# Fitting a minibinder to a Streptomyces DUF3168 protein

The starting design is an 82-residue minibinder that lays its first and third helices against the target, a DUF3168 domain-containing protein from Streptomyces. All structures and binding outcomes here come from prediction, and none has been measured.

Starting design: MKFKNYSEYQRANRRFRELVLGGSTDYEEQARLAEEIIRLSNELIEEARRRGMSLFTYLFQMSREQIERELAVVEEKIRQAQ

Target: MPDPVSKSPLLPLQKALYERLRASLSVPVYDFVPEPVRGNYVVLGEAVERPDNVHGAYGSDIQHTFHVVVDRAGFSAALAIVDEISQALDHQPESLAPEGHSIVSVRRELTQTFRDQDPRYRHALVRYRIVTAQNGGAAG

Predicted starting complex, target first:
Amino acid sequence: MPDPVSKSPLLPLQKALYERLRASLSVPVYDFVPEPVRGNYVVLGEAVERPDNVHGAYGSDIQHTFHVVVDRAGFSAALAIVDEISQALDHQPESLAPEGHSIVSVRRELTQTFRDQDPRYRHALVRYRIVTAQNGGAAG
Amino acid sequence: MKFKNYSEYQRANRRFRELVLGGSTDYEEQARLAEEIIRLSNELIEEARRRGMSLFTYLFQMSREQIERELAVVEEKIRQAQ
């Protein structure tokens, strides 16, 4: 009996995250870096995947980063957007439906704020840990 | 605040995502676009650095690292097809 093929969830997860955040947030969401213009927005950042096969199924443990950019002094606007991301994702695996995979867990792992040399900007980095299981794929 | 090659960067990213999300098996074109995006990112990184735009220097660098990882996946698919 041939074994099913392991498939990376990274691309379907990126699509699911983009669609979820675009529908949920009060600011624009980009999946590449926008041209530097005024405004507040979120950029989908880096994703790092590690295999996490459990109980005879292919799975992954993914760290996905989001960058919050605001064009005003102080961090209150950036942190409000961080809270919007949490309301959309944190502990809500059902909010994501990546093709071919199920979401086991979605948890905020890190929030970090940065002050740019240009005082007009503030930046927050948010990282989520997302654990996935491949649908219909028994690893053993 | 225009960047010299930003329109090319944007078009390449949009085309790359159309192919990837649309399930294209044209892995050679996906690799070409990823390589183009990386080259354009290097130019944007240098321009952002020169203008003292440290946030965008950082964002372009992190985005480039992600495209590099995606290119490696695409290159593996090309190799498996041989």
């Amino acid at each position: 009996m041939p074994d099913p093929v392991s498939k990376s969830p990274l691309l379907p997860l990126q699509k699911a995250l983009y669609e979820r955040l675009r529908a949920s947030l009060s600011v624009p969401v980009y999946d590449f870096v926008p041209e530097p213009v005024r405004g507040n927005y979120v950029v989908l950042g880096e994703a790092v995947e590690r295999p996490d096969n459990v109980h005879g199924a292919y799975g992954s443990d993914i760290q996905h980063t989001f960058h919050v950019v605001v064009d005003r002094a102080g961090f209150s606007a950036a942190l409000a957007i961080v809270d919007e991301i949490s309301q959309a994702l944190d502990h809500q695996p059902e909010s994501l439906a990546p093709e071919g995979h199920s979401i086991v867990s979605v948890r905020r792992e890190l929030t970090q704020t940065f002050r740019d040399q240009d005082p007009r900007y503030r930046h927050a980095l948010v990282r989520y840990r997302i654990v996935t299981a491949q649908n219909g794929g028994a690893a053993g | 605040m225009k960047f010299k090659n930003y329109s090319e960067y944007q078009r390449a990213n949009r085309r790359f995502r159309e192919l990837v999300l649309g399930g294209s098996t044209d892995y050679e074109e996906q690799a070409r676009l990823a390589e183009e995006i990386i080259r354009l990112s290097n130019e944007l990184i240098e321009e952002a650095r020169r203008r003292g735009m440290s946030l965008f220097t950082y964002l372009f660098q992190m985005s480039r690292e992600q495209i590099e990882r995606e290119l490696a996946v695409v290159e593996e698919k090309i190799r498996q097809a041989q």

The binder's first helix runs from the target's Phe32 to Pro36 loop toward the target helix bearing Leu11 and Lys15. Its third helix crosses the target's strands, from Val69 and His123 to Glu46 and Ala47. Each round makes one or two swaps in the reference, the best design so far.

## Along the two contact helices

The binder's Tyr9 grazes the target's Phe32 and Val33, and its Arg69 hydrogen-bonds to the backbone of target Ala47. Do Tyr9Asp and Arg69Lys together hurt binding?

Yes, predicted binding suffers badly. The variant cannot be placed reliably on the target. A charge beside nonpolar residues may be costly, but either swap could be responsible.

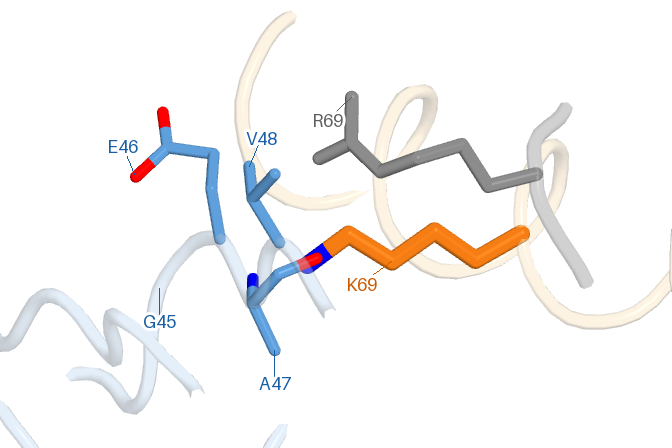
Arg69Lys laid onto the earlier pose, with the old side chain gray, the new one orange and target Gly45 to Val48 blue. Throughout, dashed lines are the polar contacts of just the one model drawn; the discussion ignores those that don't recur across predictions.

Binder Tyr6 lies against target Pro34 and Glu35 and hydrogen-bonds to that loop's backbone, while binder Leu55 nestles among target Val69, Asp116, Tyr121 and His123. Would Tyr6Leu with Leu55Lys make a stronger or weaker binder?

Much weaker, by prediction. Leu6 touches only Glu35, and Lys55 loses His123. Lost hydrogen bonds and a partly buried charge are both plausible causes.

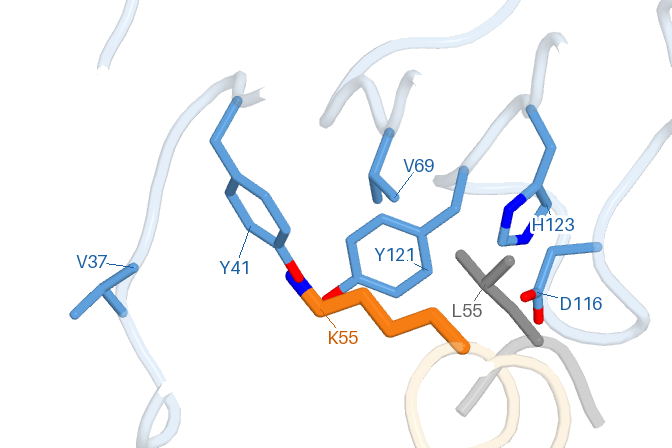
Leu55Lys among target Tyr41, Val69, Asp116, Tyr121 and His123.

The binder's Asn13 rests on target Phe32, and its Glu70 just reaches target Leu11 and Gln14. Is Asn13Asp with Glu70Lys a favourable change?

No, it is computed to be unfavourable. Asp13 keeps little contact with Phe32, and Lys70 finds no lasting partner. An acid may suit the aromatic ring poorly, though the two effects cannot be separated.

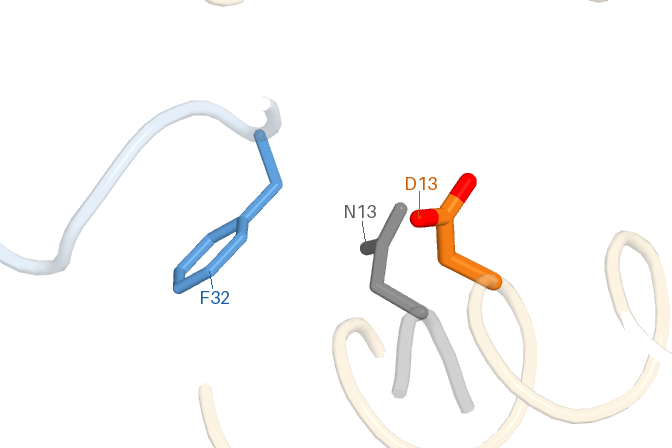
Asn13Asp beside target Phe32.

Binder Met53 touches target Pro36, and binder Gln66 hydrogen-bonds to the target backbone at Ala47. Suppose Met53Tyr and Gln66Leu are introduced: what happens to binding?

It is expected to weaken sharply. Tyr53 still meets Pro36, while Leu66 leans on target Glu46 without the hydrogen bond. Leaving that backbone group unpaired may matter, as may tyrosine's bulk.

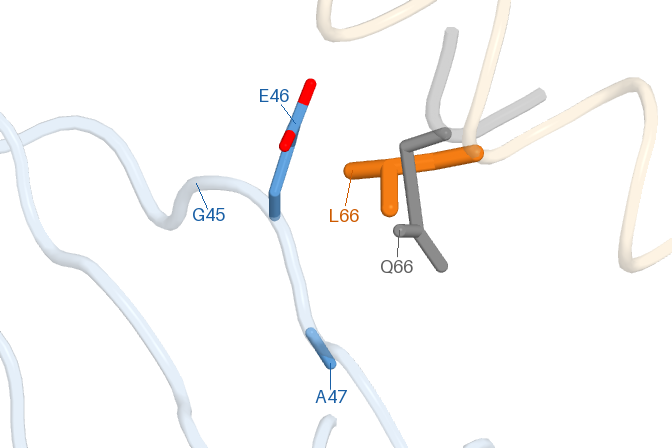
Gln66Leu next to target Gly45, Glu46 and Ala47.

## Over the target's strands

The binder's Phe56 sits against the target's Pro36 and Tyr41. Does Phe56Pro compromise binding relative to the reference?

Yes, severely in the prediction, and no dependable bound arrangement emerges. Proline removes both the aromatic ring and a backbone hydrogen-bond donor, so it probably leaves a gap and may distort the third helix.

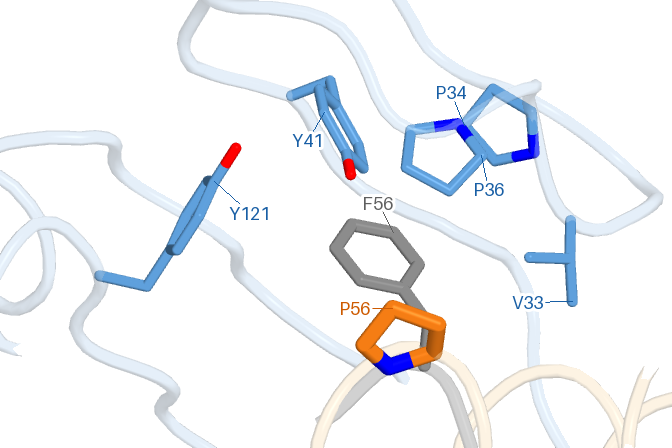
Phe56Pro laid onto the earlier pose, near target Val33, Pro36 and Tyr41.

Binder Met62 lies along target Glu46. What impact does Met62Lys have on binding strength?

Predicted strength is essentially unaffected, so the swap is not kept. Lys62 also lies along Glu46, without a salt bridge. Its long hydrocarbon stem probably stands in for methionine.

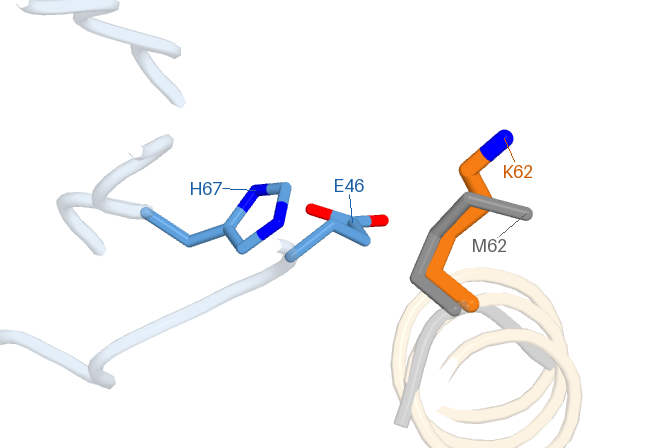
Met62Lys with target Glu46 and His67.

The binder's Leu59 touches both Val33 and His67 of the target, while its Glu70 skims target Leu11 and Gln14. Would Leu59Ala with Glu70Arg hurt binding?

Yes, modelled binding suffers greatly, and the binder's position becomes uncertain. Alanine may leave a hollow between the target's loop and strands, although arginine could contribute. The starting design remains the reference.

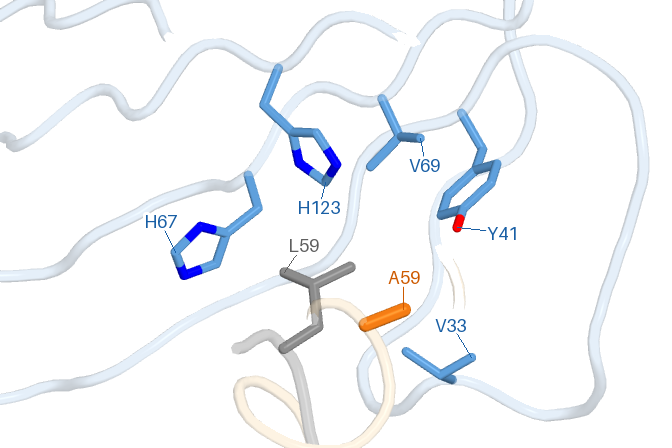
Leu59Ala near target Val33, Tyr41 and His67.

## The target's helix and loops

Binder Asn13 meets target Phe32, and binder Leu21 meets target Lys15. With Asn13Val and Leu21Trp, is the result a stronger or weaker binder?

Stronger, as computed, and it becomes the reference. Val13 stays on Phe32. Trp21 spreads across target Gln14, Lys15, Tyr18 and Asp31, with a backbone hydrogen bond to Lys15. That broader coverage may help, as may a nonpolar partner for Phe32; neither swap is tested alone.

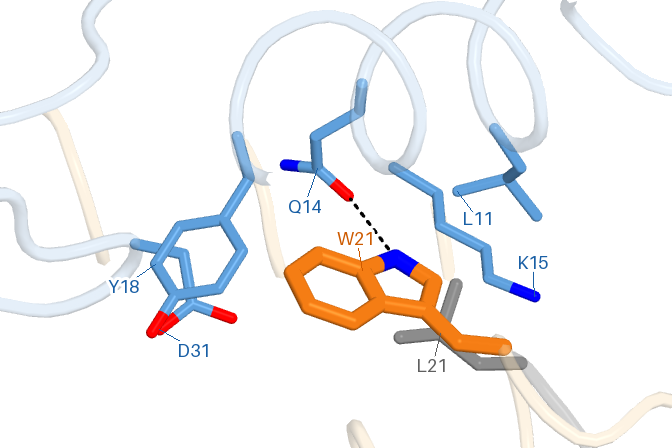
Leu21Trp against target Gln14, Lys15, Tyr18 and Asp31.

The binder's Tyr6 hydrogen-bonds to the target backbone at Val33 and Glu35. Is Tyr6Leu favourable by itself?

It is predicted to be neutral, and is not kept. Leu6 retains contact with Glu35 but gives up the hydrogen bonds, which seem dispensable here. This points to Leu55Lys as the harmful half of the earlier pair, though the reference has since changed.

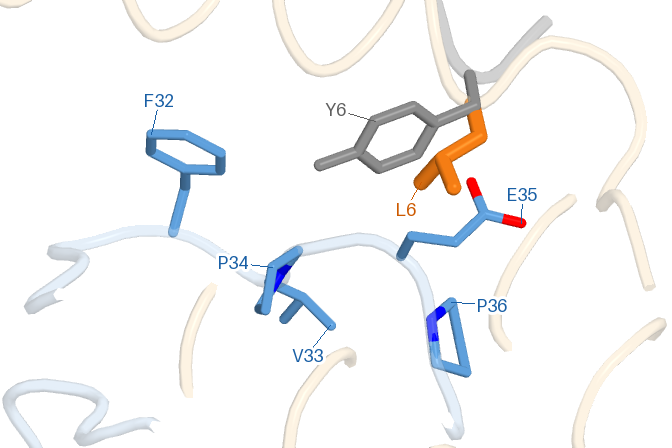
Tyr6Leu along the target loop from Phe32 to Pro36.

Binder Val20 presses on target Leu11. Suppose Val20Ala is introduced: how does binding respond?

It is expected to improve, and the swap joins the reference. Ala20 only brushes Leu11, so the contacts do not explain the gain. Alanine favours helices more than branched valine does, which might steady this segment.

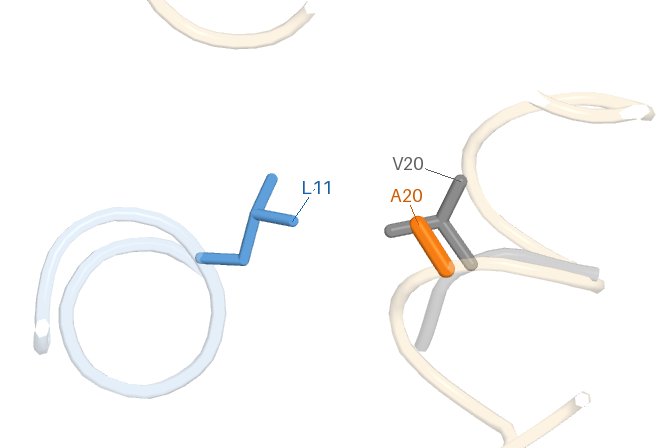
Val20Ala beside target Leu11.

Gly52, in the binder loop before the third helix, makes faint contact with target Gln117. Does Gly52Ala compromise binding?

Yes, predicted binding is weaker, so glycine stays. Ala52 has no persistent contact with the target. The loop may need a backbone bend that glycine adopts more easily.

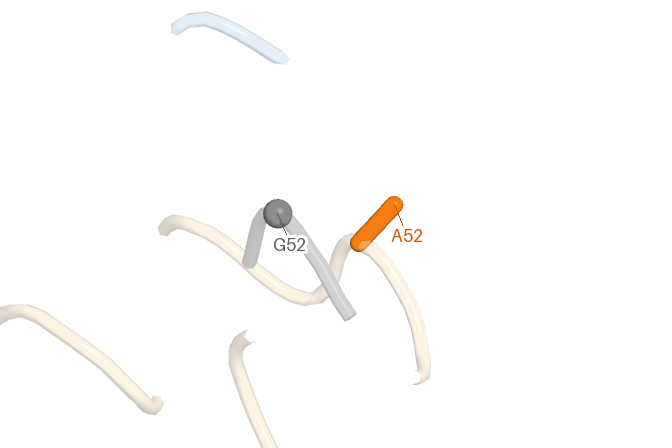
Gly52Ala, with no target residue near enough to draw.

Binder Met62 rests on target Glu46, while binder Glu70 now touches target Leu11 and hydrogen-bonds to Gln14. How do Met62Lys and Glu70Phe affect binding strength?

Computed strength increases, and both swaps carry forward. Lys62 stays on Glu46, Phe70 covers target Leu10, Leu11 and Gln14, and binder Phe16 also comes onto Leu11. Since Met62Lys alone is neutral in the starting design, the likelier source is the ring covering those nonpolar leucines.

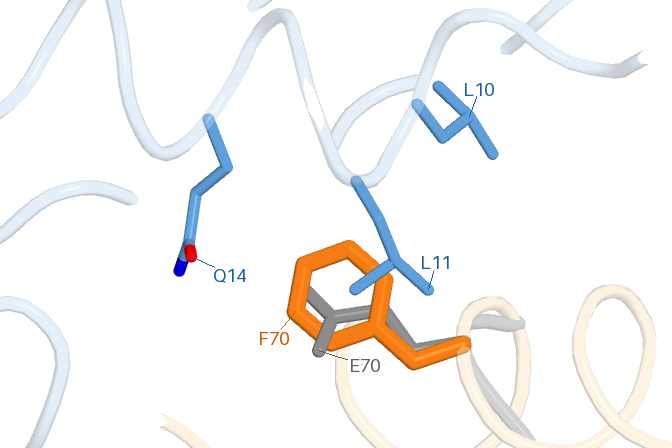
Glu70Phe facing target Leu10, Leu11 and Gln14.

## Around target Phe32 and the rim

The binder's Lys2 touches target Glu35, and its Gln10 touches target Phe32. Do Lys2Met and Gln10Leu hurt binding?

No, the prediction is essentially neutral, and the reference stands. Met2 hardly reaches Glu35, while Leu10 remains on Phe32. Position 10 apparently accepts either a polar or a nonpolar side chain of this size.

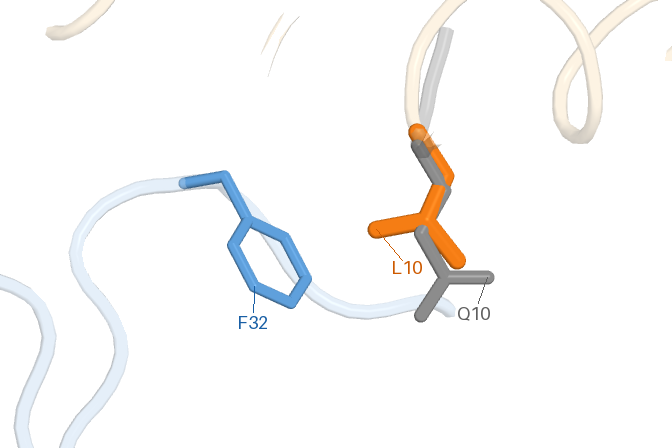
Gln10Leu next to target Phe32.

Binder Phe70 covers target Leu10, Leu11 and Gln14, and binder Gln80 touches target Val5 and hydrogen-bonds to the backbone of Ser6. Would Phe70Tyr with Gln80Ala bind more strongly or more weakly?

Neither: predicted binding is comparable, and the pair is not kept. Tyr70 preserves the ring's contacts and adds a hydrogen bond to Gln14. Ala80 loses touch with the target, and binder Arg69 leaves target Ala47. These changes may be minor or may cancel.

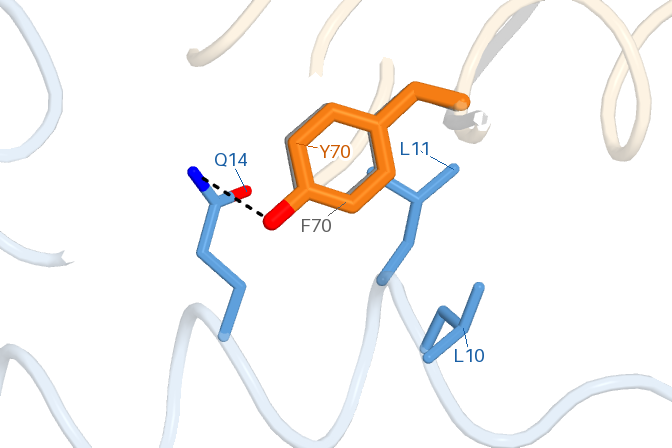
Phe70Tyr with target Leu10, Leu11 and Gln14.

Binder Tyr9 now rests on target Phe32 and hydrogen-bonds to the Val33 backbone, while binder Trp21 spans target Gln14, Lys15, Tyr18 and Asp31. Is Tyr9Leu with Trp21Met favourable?

It is modelled as neither favourable nor harmful, leaving the reference unchanged. Leu9 keeps Phe32, and Met21 keeps Gln14 and Lys15. Binder Ile37, Phe60 and Ser63 gain contact with Phe32, perhaps making up for the smaller side chains.

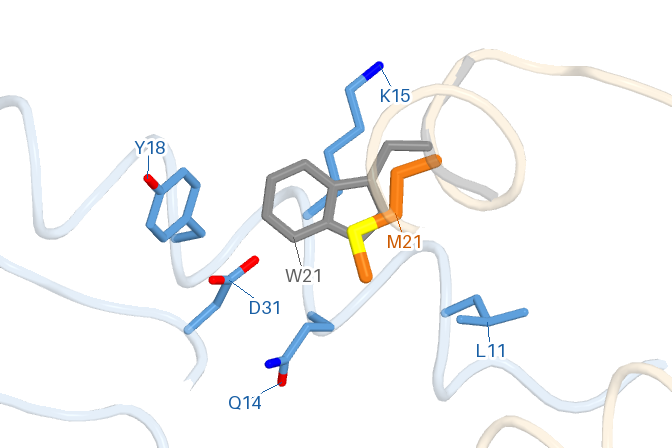
Trp21Met near target Gln14, Lys15, Tyr18 and Asp31.

## The strand edge and nonpolar patches

The binder's Arg69 lies against target Ala47 and hydrogen-bonds to its backbone. Suppose Arg69Lys is made alone: what happens?

Little change in binding is predicted, and arginine stays. Lys69 makes the same contacts, so either long hydrogen-bond donor seems adequate. This implicates Tyr9Asp in the first round, allowing for the different reference.

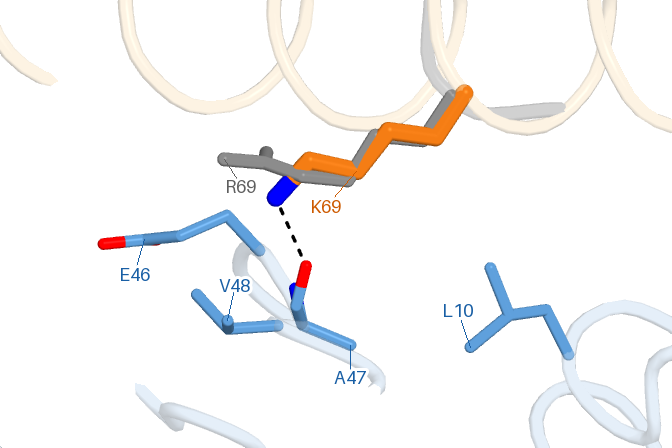
Arg69Lys beside target Leu10, Glu46, Ala47 and Val48.

Binder Phe16 sits on target Leu11. Does Phe16Tyr compromise binding relative to the reference?

Yes, computed binding weakens. Tyr16 still reaches Leu11, but binder Ala20 comes off that residue, and binder Tyr9 loses its hydrogen bond to target Val33. The added hydroxyl may fit poorly here and nudge the first helix.

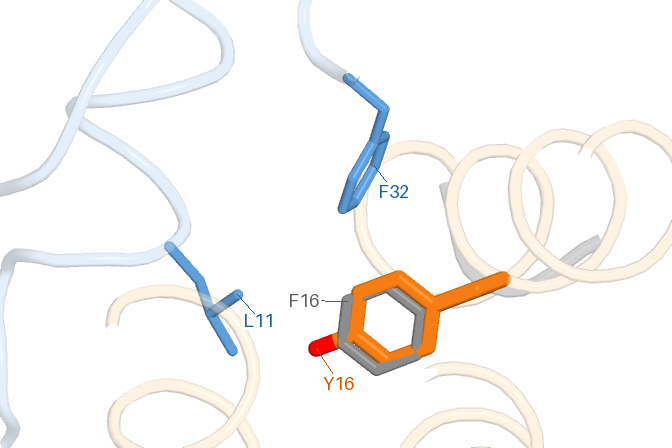
Phe16Tyr with target Leu11 and Phe32.

Binder Phe56 now contacts target Val33 and Pro36, and binder Phe70 contacts target Leu10, Leu11 and Gln14. What is the impact of Phe56Met with Phe70Trp?

Predicted binding strength falls steeply. Met56 loses Val33, and Trp70 loses Leu10. Methionine may fill its site less fully, and tryptophan may be too bulky for its own, but their shares of the loss are unknown.

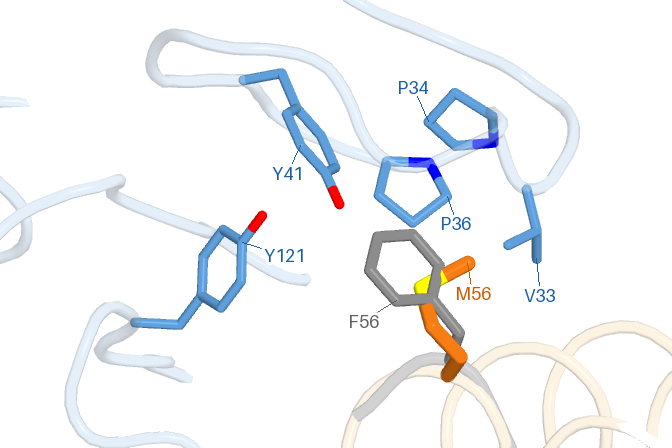
Phe56Met near target Val33, Pro36 and Tyr41.

The binder's Gln66 lies over target Glu46 and Ala47, hydrogen-bonding to the latter's backbone. Does Gln66Asp hurt binding?

Yes, binding is expected to suffer. Asp66 still touches Glu46 and hydrogen-bonds to Ala47, but no longer rests against the alanine, and binder Tyr9 loses its bond to target Val33. Shorter reach and a negative charge beside Glu46 are plausible reasons.

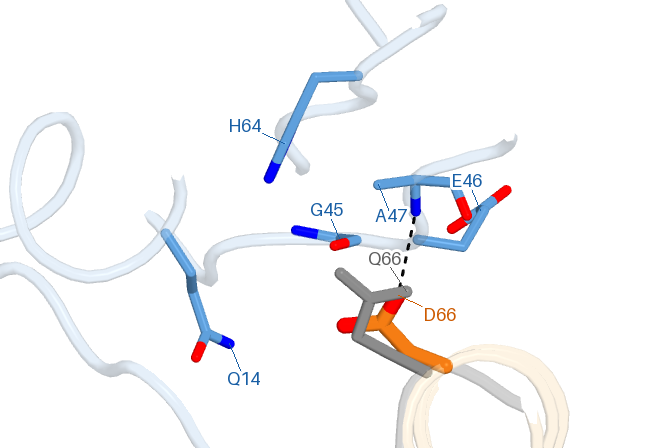
Gln66Asp beside target Gly45, Glu46, Ala47 and His64.

## The whole interface

The best design carries Asn13Val, Val20Ala, Leu21Trp, Met62Lys and Glu70Phe. It is predicted to bind far better than the start, with a confidently modelled interface.

Final design: MKFKNYSEYQRAVRRFRELAWGGSTDYEEQARLAEEIIRLSNELIEEARRRGMSLFTYLFQKSREQIERFLAVVEEKIRQAQ

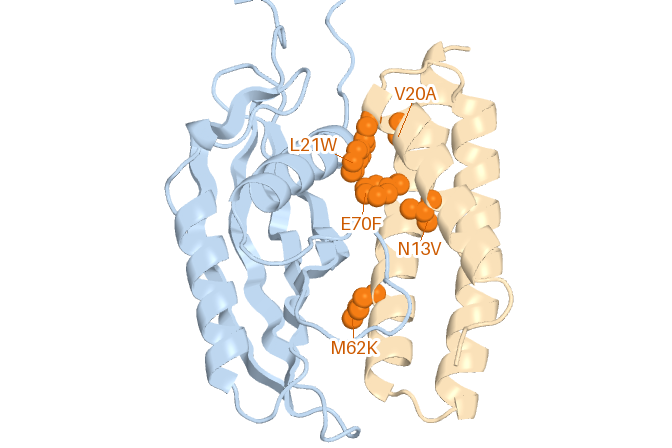
The final complex, with the target pale blue, the binder pale orange and side chains that differ from the start as orange spheres.

What does this target want from a binder? The predictions favour a nonpolar centre of binder Leu55, Phe56 and Leu59 against target Val33, Pro36 and the neighbouring strands, though most evidence comes from paired swaps. At the target helix, they favour phenylalanine at binder position 16, alanine at 20, phenylalanine or perhaps tyrosine at 70, and tryptophan or perhaps methionine at 21.

Uncharged side chains at binder positions 9, 10 and 13 suit target Phe32. The backbone of target Ala47 is best served by long polar partners, glutamine at 66 and arginine or lysine at 69. Binder positions 2, 6, 62 and 80 appear more forgiving.

The predictions argue against proline at 56, alanine at 52, tyrosine at 16 and aspartate at 66. Less directly, they also warn against aspartate at 9 or 13, lysine at 55, and trimming Leu59 to alanine.